# Recognizing a bacterial DNA repair methyltransferase with a minibinder

An arginine, offering both a positive charge and a long aliphatic stem, projected from a helix of the target, bacterial methylated-DNA--[protein]-cysteine S-methyltransferase. Around it lay the site occupied by a 68-residue helical minibinder. All structures and binding effects described here came from computation, not measurement.

Target sequence: MEDNFRKKVLEVVKKIPRGKVLSYKQVAAKAGNFRAARAVGMIMKNNHDKNVPCHRVILSSGKLGGYNGNLGEKRALLRAEGYLK

Starting binder: QPPFDLEGYDEDDFFIELVQQQNPSDEQFQELARALDAGDIDLFERLLLRFFGRSAAEAFREFLRRQQ

The predicted pose of the binder on its target:
């Protein structure tokens, strides 16, 4: 996986404000490759840096996604941040 | 019954959800991506079954059903 693209993705995601979200496709576009939404998914899944708010990246459908063994954690975080009611 | 709500998903949403739930290796990701990019739906489903089991394959069948 290209290290330059990965770094750009992480920078984009770090800048998503609390209470806001971007889709994986929007992150890919802002990182310089709008065709790479799937790769953004892998980057977010493999990310271990707690300073990167991966929970603020959602599906293009508007669904949260990310039901990956963190049962409801993403939803709870977005609710606490005011994105969800 | 699918393991997640598929309403409104496109192919990228489905693939991303799969990545988030199953944590594929780089090699598995590439094999799946190649099959999907080639339009080889049967291969893609077989890879899901082999790599991640029935739950993932059933989710893909439901996704395909919704695309009709």
């Amino acid at each position: 996986m290209e290290d330059n693209f990965r770094k750009k993705v992480l920078e984009v995601v770090k800048k998503i404000p609390r209470g806001k979200v971007l889709s994986y496709k929007q992150v890919a576009a802002k990182a310089g490759n709008f065709r790479a939404a799937r790769a953004v998914g892998m980057i977010m899944k493999n990310n271990h840096d707690k300073n990167v708010p991966c929970h603020r990246v959602i599906l293009s459908s508007g669904k949260l996604g990310g039901y990956n063994g963190n049962l409801g954690e993403k939803r709870a975080l977005l609710r606490a941040e005011g994105y969800l009611k | 019954q699918p393991p997640f709500d598929l309403e409104g998903y496109d192919e990228d949403d489905f693939f991303i959800e799969l990545v988030q739930q199953q944590n594929p290796s780089d090699e598995q990701f590439q094999e799946l991506a190649r099959a999907l990019d080639a339009g080889d739906i049967d291969l893609f489903e077989r890879l899901l079954l082999r790599f991640f089991g029935r739950s993932a394959a059933e989710a893909f069948r439901e996704f395909l059903r919704r695309q009709q």

That arginine, target Arg38, initially formed salt bridges with binder Glu11, Asp12 and Asp37 and lay against binder Phe15, Phe29 and Leu36. The binder's first helix also met target Gly41, Met42 and Lys45, along with the loop bearing target Leu59. Every mutation was made in the binder, starting from the best design so far, the incumbent.

## 1. Val19Ile/Gln20Tyr

In the first helix, Val19 rested on target Met42 and Lys45, while Gln20 hydrogen-bonded to the backbone of target Gly41 and, through its own backbone, to Lys45. The pair was predicted to stabilize binding, and the mutant became the incumbent.

Ile19 additionally reached target Gly41, and Tyr20 exchanged the hydrogen bonds for packing against target Lys45, Gly66 and Tyr67. Broader nonpolar contact probably outweighed the polar losses, which included binder Glu11's salt bridge.

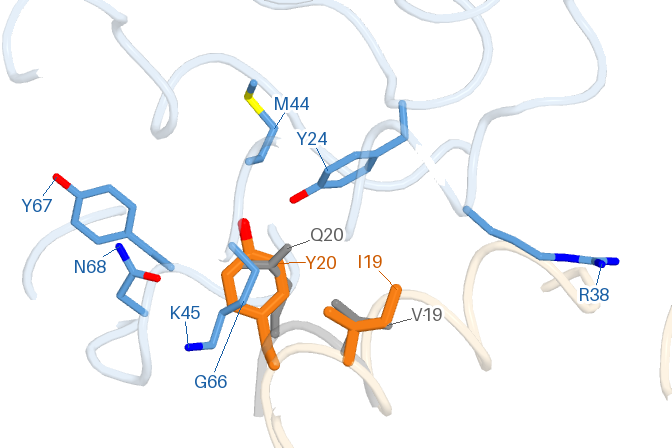
Val19Ile/Gln20Tyr near target Lys45, Gly66 and Tyr67, with old side chains gray, new ones orange and target residues blue. In every panel, a dashed line is a polar contact in that particular model; the text counts only contacts that most of the models share.

## 2. Phe15Leu/Arg34Ala

Phe15 lay against target Arg38, whereas Arg34, in the second helix, had no lasting target contact. Carrying both mutations, the binder formed a far weaker modelled interaction than the incumbent. No reliable pose emerged. Losing an aromatic face beside the arginine was a plausible cause, though not an isolated one.

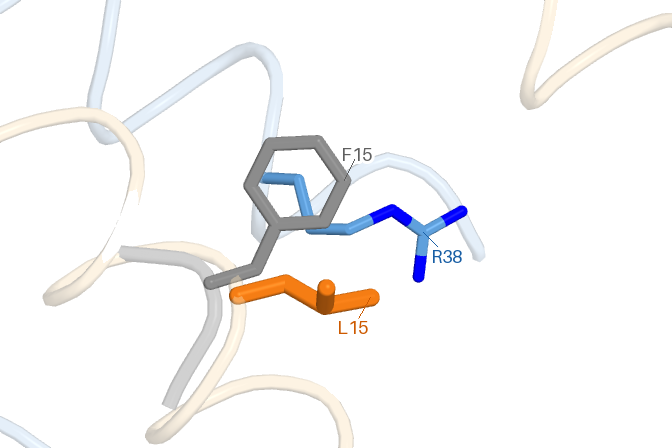
Phe15Leu beside target Arg38.

## 3. Ile19Val/Leu36Phe

Ile19 covered target Gly41, Met42 and Lys45, and Leu36 touched target Arg38 from the second helix. Against the incumbent, the mutations were predicted to leave a poorer binder. Phe36 still met the arginine, but Val19 no longer reached the glycine, suggesting that isoleucine's extra carbon had filled useful space.

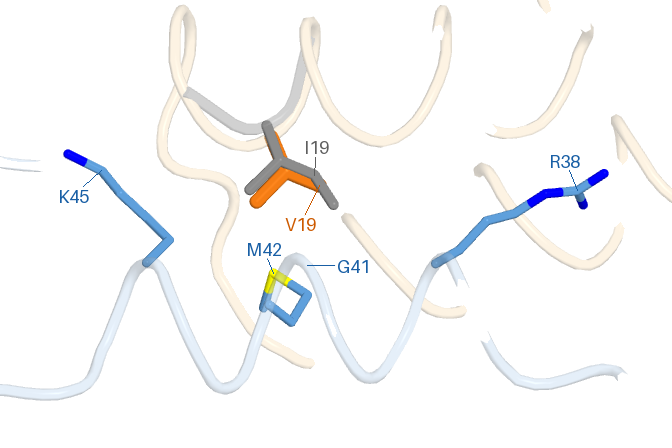
Ile19Val facing target Gly41, Met42 and Lys45.

## 4. Asp12Tyr/Ile19Lys

Asp12, in the first helix, touched target Ala37 and paired with target Arg38, while Ile19 sat over target Gly41, Met42 and Lys45. The computed effect was strongly destabilizing, and the binder could not be placed with confidence. Removing a salt bridge and bringing a positive charge near the target's lysine could each have contributed.

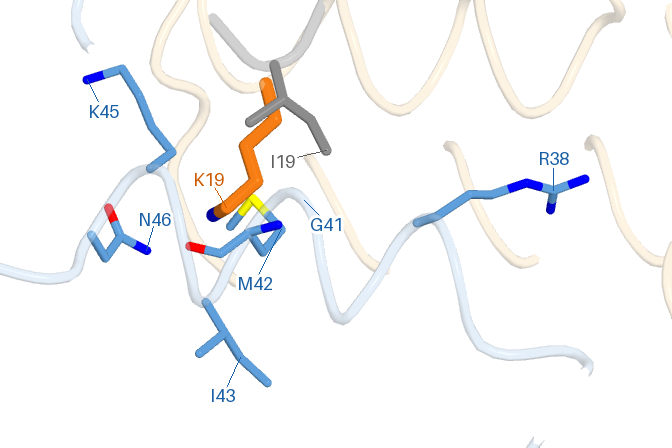
Ile19Lys, laid onto the earlier design's pose, near target Gly41, Met42 and Lys45.

## 5. Asp26Gly/Gln30Tyr

In the second helix, Asp26 grazed target Met42 and Asn46, and Gln30 had no steady partner. The mutant's predicted interaction roughly matched that of the incumbent, which was retained. Neither new residue engaged the target, consistent with peripheral positions.

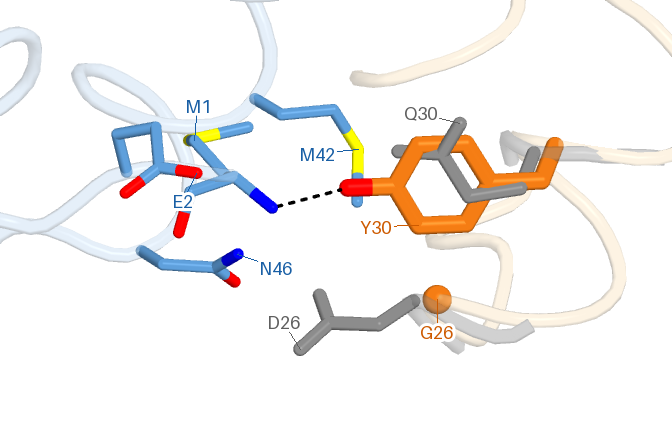
Asp26Gly/Gln30Tyr with target Met1, Met42 and Asn46.

## 6. Ala33Phe/Leu36Phe

Both second-helix residues faced target Arg38, Ala33 only glancingly. The two phenylalanines were predicted to make a much poorer binder. Both rings contacted the arginine, but its salt bridge with binder Asp37 disappeared. Their bulk may have disrupted the charge pairing, and a new bridge from binder Asp12 to target Lys25 apparently did not compensate.

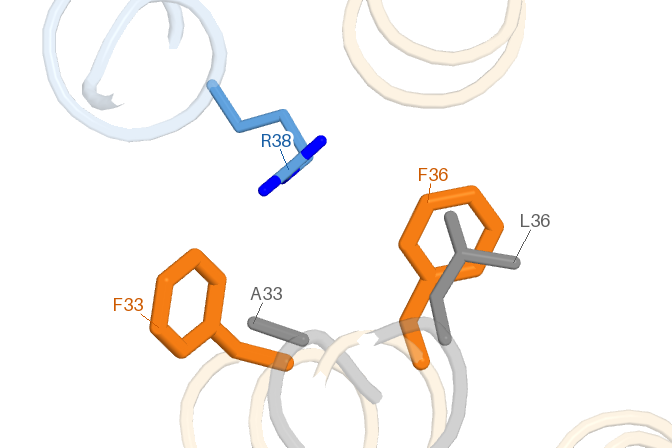
Ala33Phe/Leu36Phe beside target Arg38.

## 7. Asp12Arg/Ser25Trp

Asp12 formed a salt bridge with target Arg38, and Ser25, in the loop after the first helix, brushed target Met42. The prediction was a large destabilization, with no dependable pose. Repulsion between the two arginines seemed likely, although the bulky tryptophan could also have disturbed the loop.

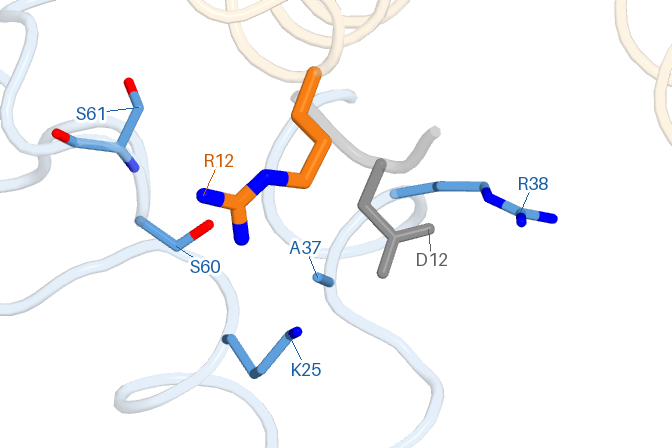
Asp12Arg, laid onto the earlier design's pose, near target Lys25, Ala37 and Arg38.

## 8. Glu17Leu/Ser25Tyr

Glu17 leaned from the first helix onto target Leu59, while Ser25 skimmed target Met42. With both replaced, the computed interaction was far weaker than the incumbent's, and the binding geometry was uncertain. Serine often caps the start of a helix, so its loss might have mattered beyond its faint contact, but the effect of Leu17 could not be separated.

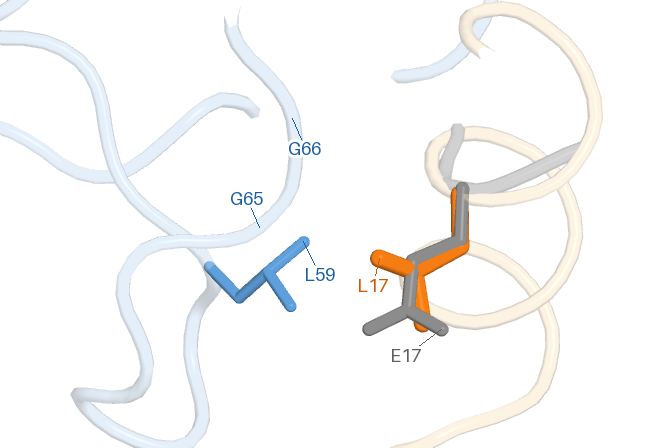
Glu17Leu with target Leu59, Gly65 and Gly66.

## 9. Asp10Thr/Ile16Leu

Loop residue Asp10 paired with target Lys25, and Ile16, in the first helix, nestled among target Tyr24, Ala37, Gly41 and Leu59. The mutant was expected to bind less well than the incumbent.

Thr10 lost the salt bridge, and Leu16 kept only the tyrosine and leucine as partners. Because leucine and isoleucine are isomers, the lost packing pointed to branching rather than size, though either mutation could have caused the decline.

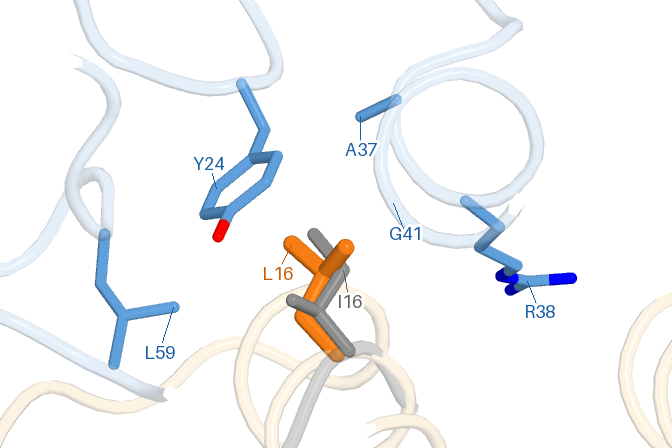
Ile16Leu among target Tyr24, Ala37, Gly41 and Leu59.

## 10. Gly8Asp/Ser25Leu

These loop residues made marginal contacts, Gly8 with target Ser61 and Ser25 with target Met42. Their replacement was computed to be severely destabilizing and yielded no trustworthy pose. Such light contacts did not explain the result; a backbone preference for glycine or serine might have.

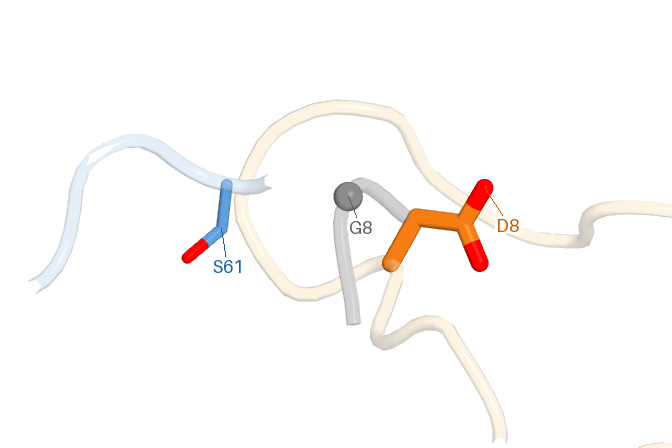
Gly8Asp near target Ser61.

## 11. Tyr20Phe/Asp26Glu

Tyr20 lay against target Lys45, Gly66 and Tyr67, while Asp26 scarcely reached target Met42 and Asn46. Carrying these mutations, the binder formed a stronger predicted interaction and became the incumbent.

Phe20 kept the tyrosine's partners and added target Tyr24 and Met44, whereas Glu26 only grazed target Met1 and Met42. Shedding a hydroxyl, which is costly to bury, may have let the ring settle more snugly, although that mutation was not tested alone.

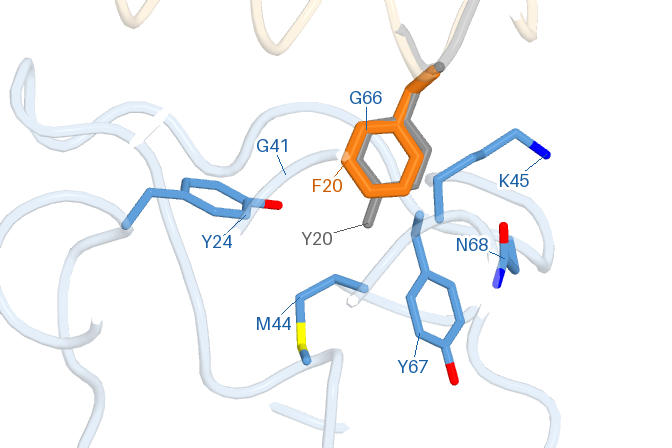
Tyr20Phe among target Tyr24, Met44, Lys45, Gly66 and Tyr67.

## 12. Ile19Trp/Pro24Arg

Ile19 fitted against target Gly41, Met42 and Lys45, and loop residue Pro24 lightly touched the same methionine. Against the incumbent, the pair was predicted to leave a far poorer binder, with no well-defined pose. Tryptophan was perhaps too large for this close approach of helices, and losing proline may have loosened the loop.

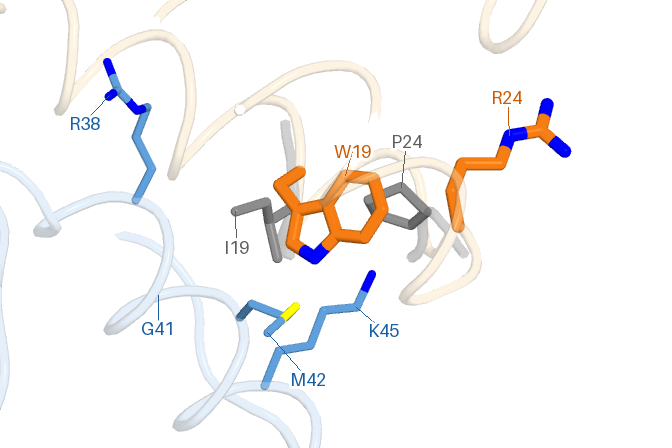
Ile19Trp/Pro24Arg with target Gly41, Met42 and Lys45.

## 13. Ala33Asp/Arg34Ala

Ala33 just reached target Arg38, and Arg34 had no stable target partner. The computed verdict was neutral, and neither mutation was kept. Asp33 formed a salt bridge with the target arginine, and binder Leu36 packed against it, without evident net benefit. Tolerance of Arg34Ala here implicated Phe15Leu in the second mutant's decline.

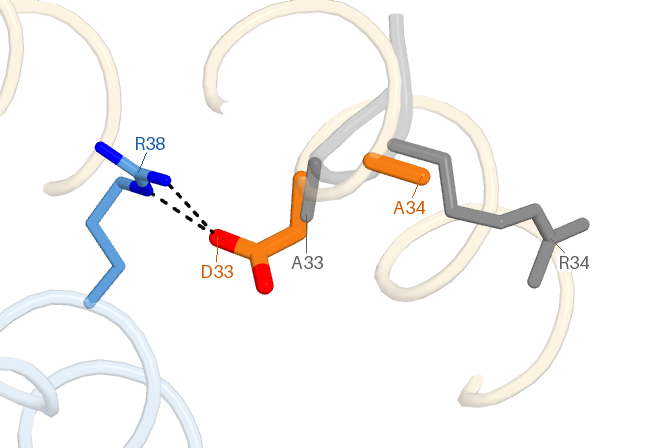
Ala33Asp/Arg34Ala beside target Arg38.

## 14. Glu11Leu/Phe15Leu

In the first helix, Glu11 no longer held a steady contact, while Phe15 flanked target Arg38. With leucine at both positions, the modelled interaction was far weaker than the incumbent's.

Leu15 still touched the arginine and Leu11 remained unengaged, but binder Asp13 lost a hydrogen bond to target Ser61. A second setback involving Phe15Leu suggested that aliphatic contact could not replace a ring capable of cation–π attraction.

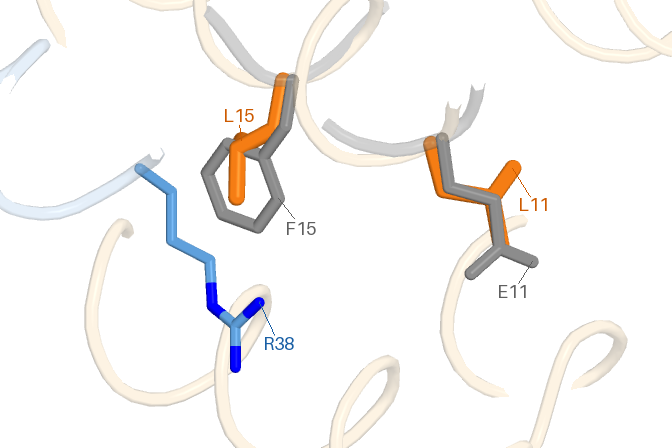
Glu11Leu/Phe15Leu with target Arg38.

## 15. Glu7Asp/Phe29Leu

The backbone of loop residue Glu7 hydrogen-bonded to target Lys63, and Phe29, in the second helix, spanned target Arg38 and Met42. The mutant was predicted to be a much poorer binder. Asp7 merely brushed target Ser61 and Lys63, and Leu29 retained only the methionine. Uncovering the arginine was a likely cost, possibly compounded by the lost hydrogen bond.

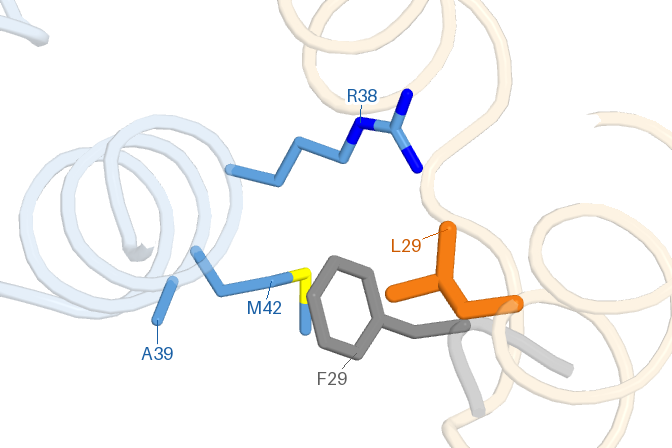
Phe29Leu near target Arg38, Ala39 and Met42.

## 16. Ile16Ala/Asn23Trp

Ile16 contacted target Tyr24, Ala37, Arg38, Gly41 and Leu59, while loop residue Asn23 rested on target Lys45. The predicted effect was strongly destabilizing, and no convincing complex was obtained. Alanine would probably have left a central cavity, and tryptophan may have crowded the rim.

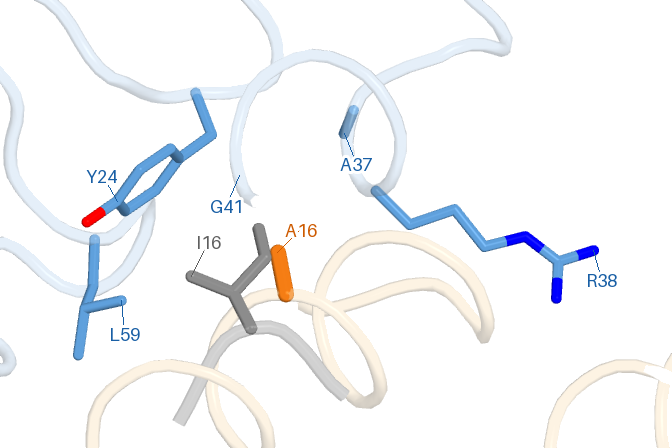
Ile16Ala among target Tyr24, Ala37, Arg38, Gly41 and Leu59.

## 17. Gln22Glu/Ala33Asp

Gln22, ending the first helix, had no persistent target contact, and Ala33 lay at the fringe of target Arg38. Carrying both acids, the binder formed a stronger computed interaction and replaced the incumbent.

Asp33 again paired with the arginine and binder Leu36 packed against it, while Glu22 remained unengaged. Since Ala33Asp had been neutral alongside Arg34Ala, the bridge alone could not be credited. Glu22 may have added longer-range attraction to this basic site, or retaining binder Arg34 may have helped.

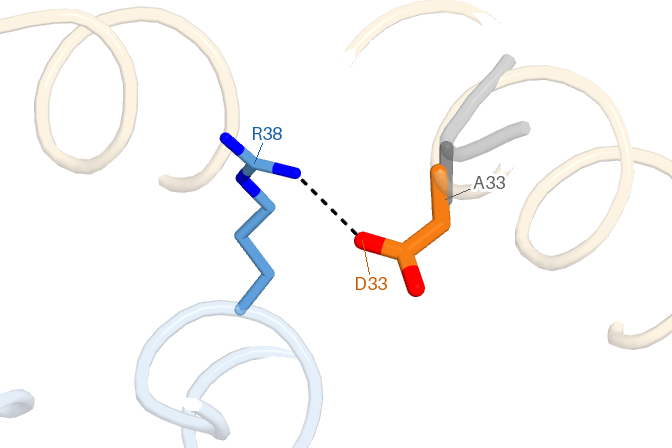
Ala33Asp beside target Arg38.

## 18. Tyr9Asp/Gln30Leu

Loop residue Tyr9 lay on target Leu59 and Lys63, and Gln30 grazed target Met1. Predicted binding was essentially unchanged, so the incumbent stayed.

Neither replacement held a contact. Binder Asp5 lost its salt bridge to target Lys63 and binder Glu17 its hold on target Gly65 and Gly66, while binder Glu26 gained a hydrogen bond to the backbone of target Met1. These outlying contacts appeared exchangeable.

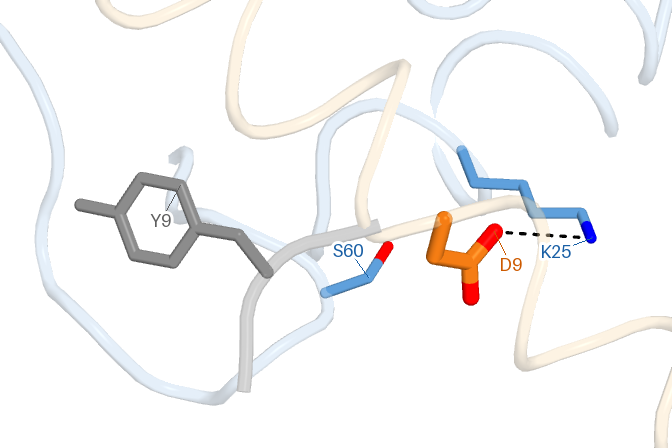
Tyr9Asp, with the old binder laid onto the new pose, near target Lys25 and Ser60.

## 19. Glu31Gln/Gln67Arg

Neither Glu31 in the second helix nor Gln67 in the fourth steadily touched the target. The computed effect was neutral, and the mutant was not adopted. Both new residues stayed off the interface. Among small shifts elsewhere, binder Glu17 replaced Asp5 as the salt-bridge partner of target Lys63, perhaps an even trade.

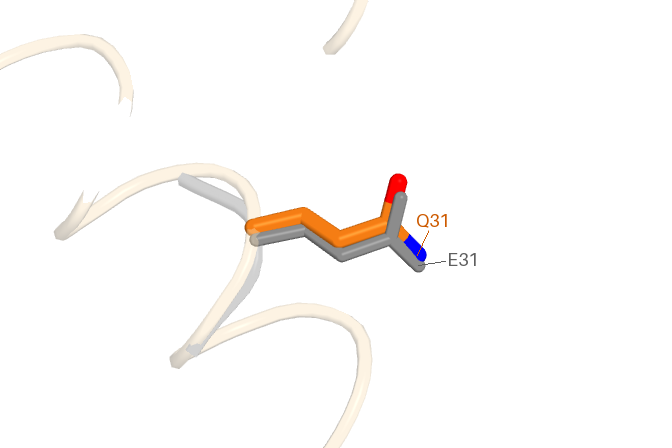
Glu31Gln, with no target residue close enough to be drawn.

## The resulting design

The seventeenth mutant was the best overall, with a confidently modelled interface and far better predicted binding than the start. It carried Val19Ile/Gln20Phe/Gln22Glu/Asp26Glu/Ala33Asp.

Final binder: QPPFDLEGYDEDDFFIELIFQENPSEEQFQELDRALDAGDIDLFERLLLRFFGRSAAEAFREFLRRQQ

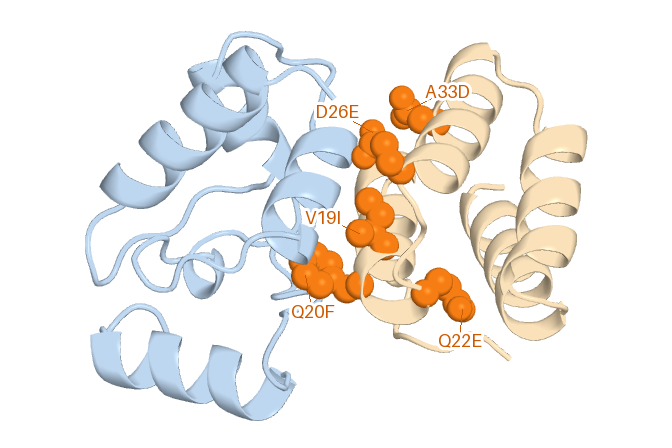
The final complex, with the target pale blue, the binder pale orange and side chains differing from the start as orange spheres.

## What this target wants from a binder

The predictions favored a mixed enclosure for target Arg38: aromatic rings at binder positions 15 and 29, carboxylates at 12 and 37, and leucine at 36. Another carboxylate at 33 was favored in combination with binder Glu22.

Along the binder's first helix, they favored closely fitted nonpolar side chains: isoleucines at 16 and 19 over target Gly41, and phenylalanine at 20 among target Tyr24, Met44 and Tyr67. Binder Asp13 supplied hydrogen bonds to target Ser60 and Ser61 but was never varied.

Predicted binding suffered in mutants with positive charge at 12 or 19, leucine replacing Phe15 or Phe29, phenylalanine at 36, an altered size or shape at 16 or 19, or a bulky replacement for Ser25. Binder positions 9, 26, 30, 31 and 67 appeared tolerant. Because mutations came in pairs, each of these single-position preferences remained an inference.